Interviewer: The target is a Bacillales protein containing a 3-hydroxyacyl-CoA dehydrogenase NAD-binding domain, with this sequence: MKILVIGTGYVGTTTALVFAEMGYKVTGLDADRNNIDLLGEGTLYFYEPGLESILVKHLQEGNIKFTTDSESAIKEADIIFICTETPSGLDGSADLQNMKEVSCIRIIV

The binder is a nanobody that starts as: DVQLVESGGGLVQPGGSLRLSCAASESIVPRHVMAWYRQGPGEQRELVAVIVRDGDTTYADSVKGRFTISRDNAKNMVYLLMSNLRPEDTAVYYCNRFGAGPWGQGTQVTVSS

Where do they meet?

Designer: On helices and loops between target L38 and Q60, numbering each chain sequentially, with no antibody scheme. All structures and outcomes here are computed, not measured. The nanobody uses its three binding loops, CDR1 to CDR3, plus framework L47, which rests against target Q60.

Interviewer: The starting sequence is our working design. What does the mutation V50L in CDR2 do?

Designer: Predicted affinity falls. Binder V50 packs against target V56, whereas the leucine candidate has no reliable pose. Both side chains are hydrophobic, so the extra length may be the problem. Valine stays.

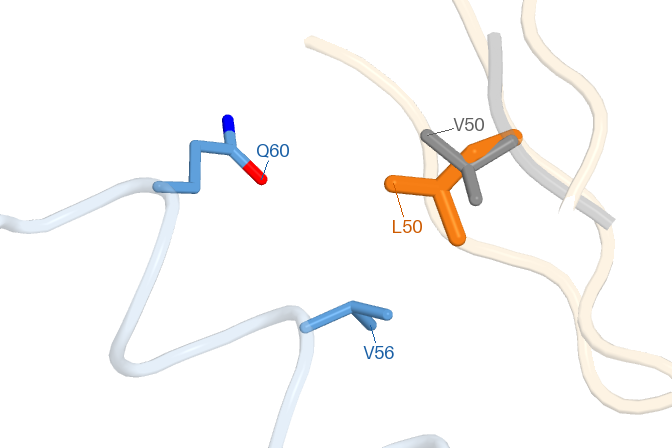
V50L near target V56 and Q60, with the old side chain gray, the new one orange and target residues blue. Each close-up shows one of several predicted models, with close polar atoms joined by dashes; the text counts only contacts that most of the models share.

Interviewer: How about H32Y in CDR1 with V52A in CDR2?

Designer: Predicted affinity falls sharply, and neither is kept. Binder H32 grazes target L38, E41 and T43, while binder V52 lies against target E52. Alanine may give up that packing, but the candidate's placement is uncertain and either mutation could contribute.

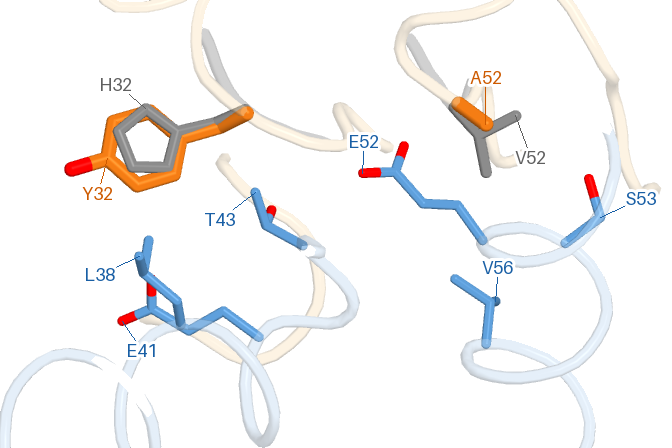
H32Y and V52A with target L38, E41, T43 and E52.

Interviewer: And V52L with A100S in CDR3?

Designer: The pair lowers predicted affinity and is dropped. The original residues pack against target E52 and E41, respectively. Leucine adds bulk and serine adds polarity, either of which might disturb a close fit, though there is no dependable pose to check.

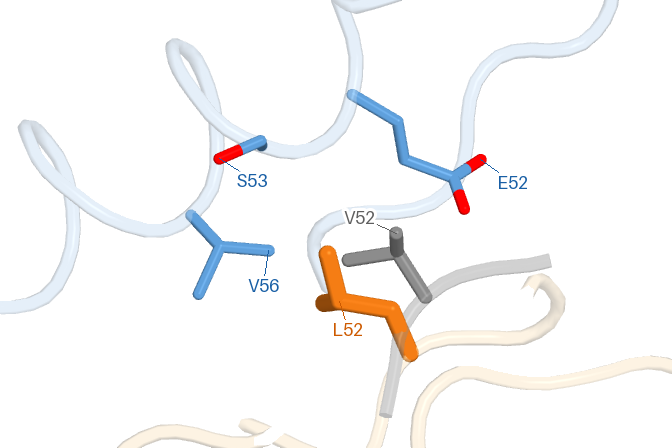
V52L beside target E52, S53 and V56.

Interviewer: What happens with R53S in CDR2 and F98D in CDR3?

Designer: There is a large fall in predicted affinity, so both are discarded. Binder R53 packs against target E52, forms a salt bridge and a backbone hydrogen bond with it, and hydrogen-bonds to the backbone of target L44. Binder F98 nestles among target E41, V56, L59 and Q60. No clear pose emerges, but serine lacks arginine's reach and charge, and aspartate would put an acid near target E41.

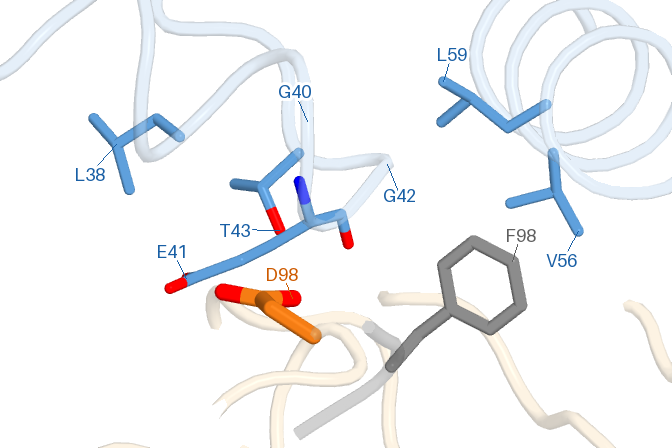
F98D laid onto the earlier pose, near target E41, V56 and L59.

Interviewer: What about F98Q with R31H in CDR1?

Designer: Predicted affinity falls steeply, leaving the working design as it is. Binder R31 only brushes target T43, so I suspect the loss of F98's aromatic packing. The mutations aren't separated, however, and the candidate can't be placed with confidence.

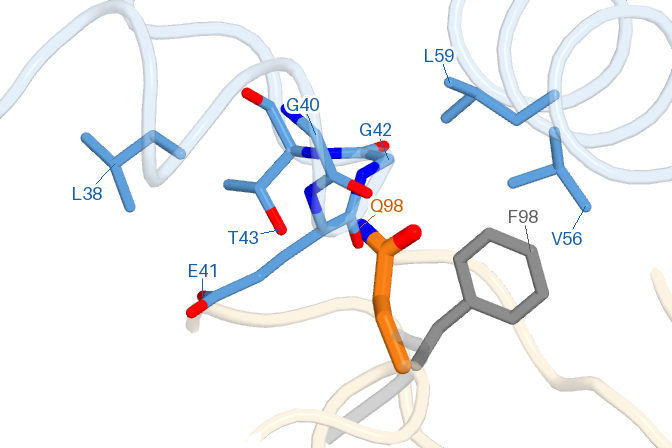
F98Q overlaid on the earlier pose, with target E41, V56 and L59.

Interviewer: How does P30S in CDR1 fare?

Designer: Predicted affinity is about the same. Neither proline nor serine makes lasting contact with the target, and the loop seems to tolerate losing proline's rigidity. The working design keeps P30.

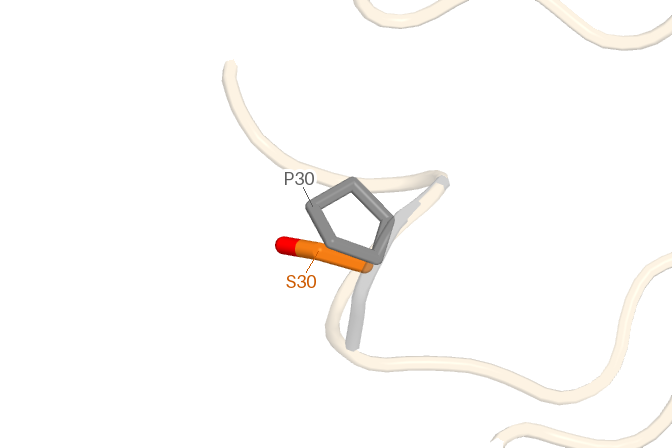
P30S, with no target residue close enough to draw.

Interviewer: And V52E on its own?

Designer: Predicted affinity falls a long way, so valine remains. The mutation would replace hydrophobic packing against target E52 with a second negative charge beside it. Repulsion is a reasonable inference, although the new pose is unresolved.

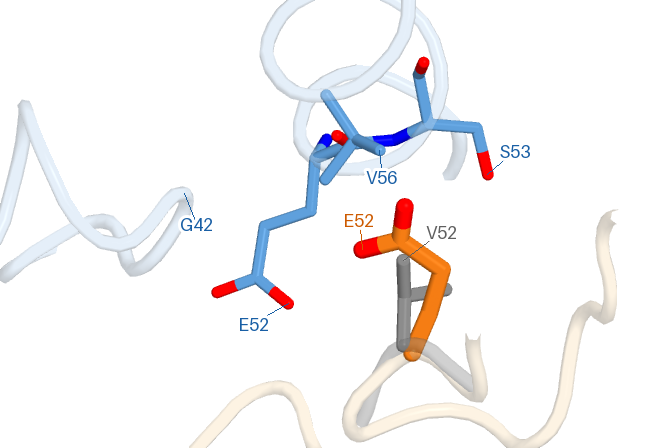
V52E laid onto the earlier pose, near target G42, E52, S53 and V56.

Interviewer: What comes of D56E in CDR2 with G99I in CDR3?

Designer: A sharp fall in predicted affinity rules the pair out. Binder D56 hydrogen-bonds to target S53, and binder G99 has no stable contact. Glutamate might overshoot the serine, or branched isoleucine might strain the loop. Without a trustworthy pose, the cause stays open.

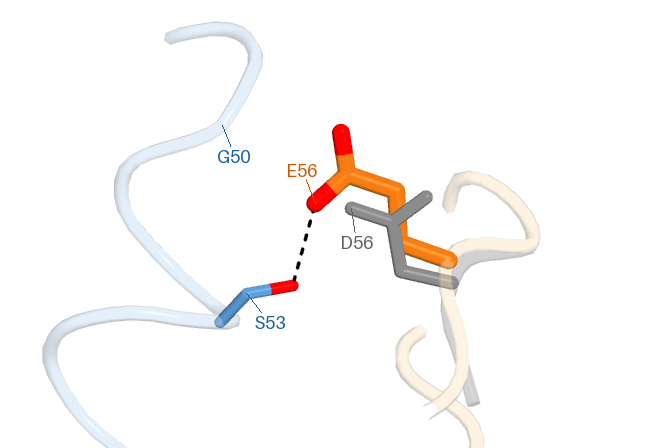
D56E beside target G50 and S53.

Interviewer: How about V29I in CDR1 with R53K?

Designer: Predicted affinity rises, and both enter the working design. Lysine preserves arginine's interactions with target L44 and E52, including the salt bridge, and binder V33 gains packing against target E52. Binder position 29 has no steady contact before or after. This candidate alone can't divide the credit.

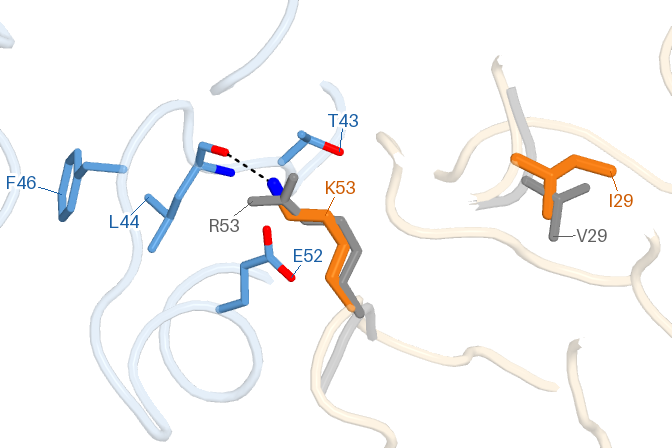
R53K and V29I with target T43, L44, F46 and E52.

Interviewer: What if K53R is applied while I29 stays?

Designer: Then predicted affinity falls, so lysine is retained. Arginine makes the same contacts, but binder V33 loses its packing against target E52. This isolates a benefit from lysine, whose smaller charged tip may fit more easily here.

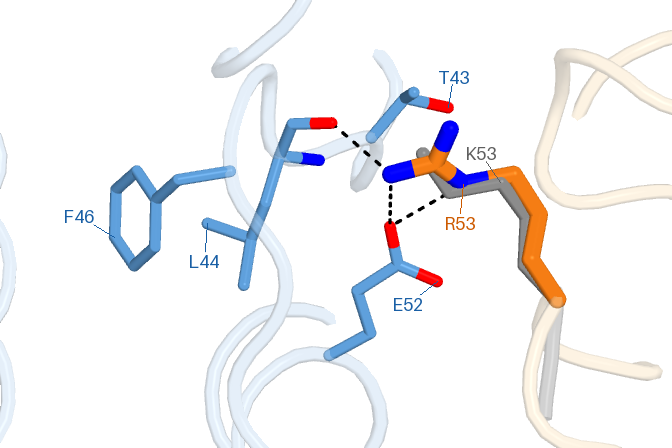
K53R near target T43, L44, F46 and E52.

Interviewer: What does G101E in CDR3 do?

Designer: It raises predicted affinity and is carried forward. Neither glycine nor glutamate touches the target consistently, and binder V33 even loses packing against target T43. The contacts don't explain this gain.

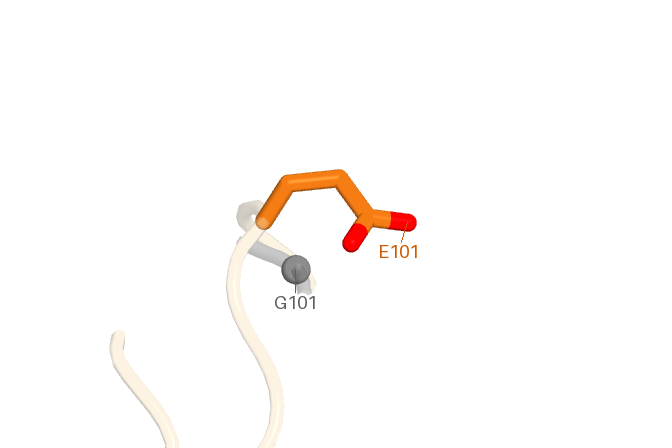
G101E, with no target residue within drawing range.

Interviewer: And H32Y together with D56N?

Designer: Predicted affinity falls, and both are set aside. The tyrosine packs against target L38 and T43, which histidine only grazes, and binder F98 gains contact with target G42. But asparagine merely brushes target S53, losing aspartate's hydrogen bond. That loss may outweigh the added packing, though tyrosine could itself be unfavorable, since both candidates containing it fare worse.

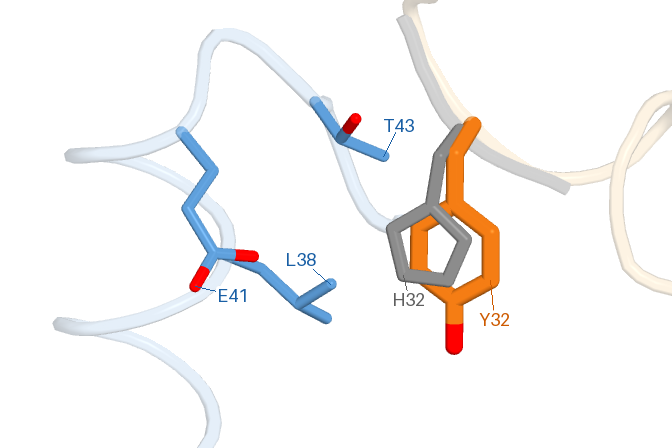
H32Y beside target L38, E41 and T43.

Interviewer: How does T58S in CDR2 turn out?

Designer: Predicted affinity holds roughly level. Neither residue has a persistent target contact, so threonine's extra methyl group appears to matter little. The mutation isn't adopted here.

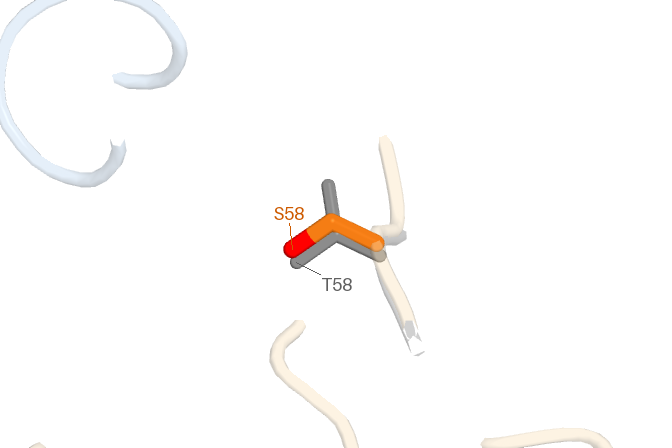
T58S, with no target residue near enough to show.

Interviewer: What about K53R now that the binder carries E101?

Designer: Once again predicted affinity falls, and K53 stays. The interactions with target L44 and E52 persist, this time with nothing lost elsewhere. The preference for lysine repeats, but the contacts alone don't account for it.

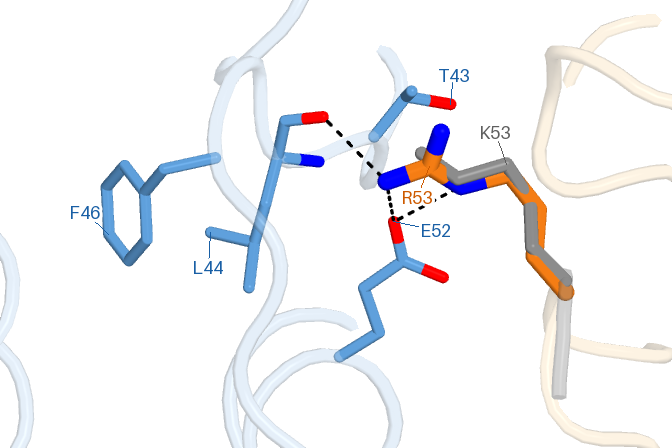
K53R with target T43, L44, F46 and E52.

Interviewer: And F98Y?

Designer: Predicted affinity falls with tyrosine. Its ring still meets target E41, L59 and Q60, but both it and binder V50 lose contact with target V56. The added hydroxyl probably shifts the fit on this hydrophobic patch, so phenylalanine is kept.

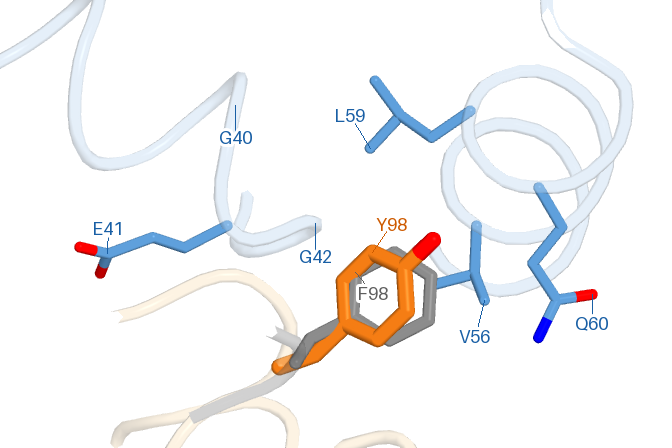
F98Y among target E41, V56, L59 and Q60.

Interviewer: What happens when T58S is paired with G99R?

Designer: Predicted affinity rises, and the working design takes both. Where glycine has no steady partner, arginine hydrogen-bonds to the backbone of target G40 and packs against target L59, roles that suit its polar tip and long stem. Binder S58 just grazes target Q60, and binder V33 regains packing against target T43. Since T58S alone changes little, G99R is the likely source of the gain.

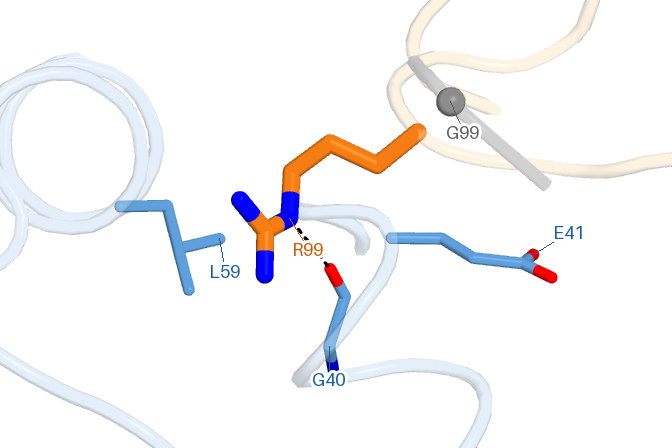
G99R near target G40, E41 and L59.

Interviewer: Which design is best overall?

Designer: The one carrying V29I, R53K, T58S, G99R and G101E. Its predicted affinity is far above the start's, and its interface is modelled with confidence. Its sequence is: DVQLVESGGGLVQPGGSLRLSCAASESIIPRHVMAWYRQGPGEQRELVAVIVKDGDTSYADSVKGRFTISRDNAKNMVYLLMSNLRPEDTAVYYCNRFRAEPWGQGTQVTVSS

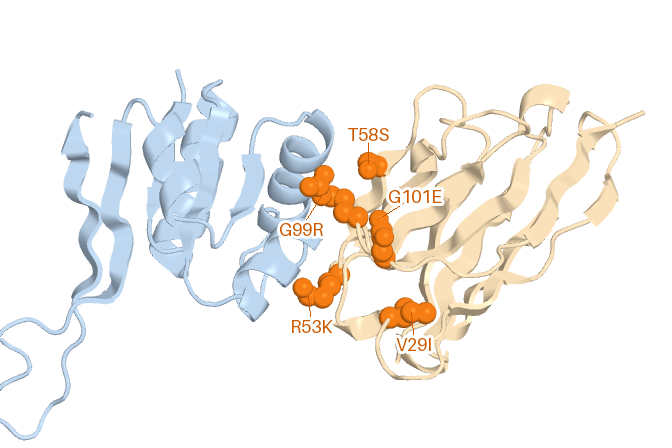
The whole final complex, with the target pale blue, the binder pale orange and side chains that differ from the start as orange spheres.

Interviewer: So what does this target want from a binder?

Designer: The predictions favor positive charges facing its glutamates, alongside closely fitted hydrophobic packing. At binder position 53, lysine is preferred to arginine for engaging target E52 and the L44 backbone. Binder R97 forms a salt bridge with target E41 in the final model, and binder R99 reaches target G40 and L59. Aspartate at binder position 56 supplies the hydrogen bond to target S53.

For packing, they favor phenylalanine at binder position 98, against target E41, V56, L59 and Q60, and compact valines at binder positions 50 and 52. Binder V33, L47 and A100 complete the nonpolar surface, with V33 also making a backbone hydrogen bond to target T43. Glutamate is favored at binder position 101 for reasons that remain unclear.

In the binder, the predictions argue against an acid at 52, a longer side chain at 50 and a hydroxyl on the ring at 98. Less certainly, because those mutations come in pairs, they also discourage removing the charge at 53, replacing D56, or putting tyrosine at 32 or a nonaromatic polar residue at 98.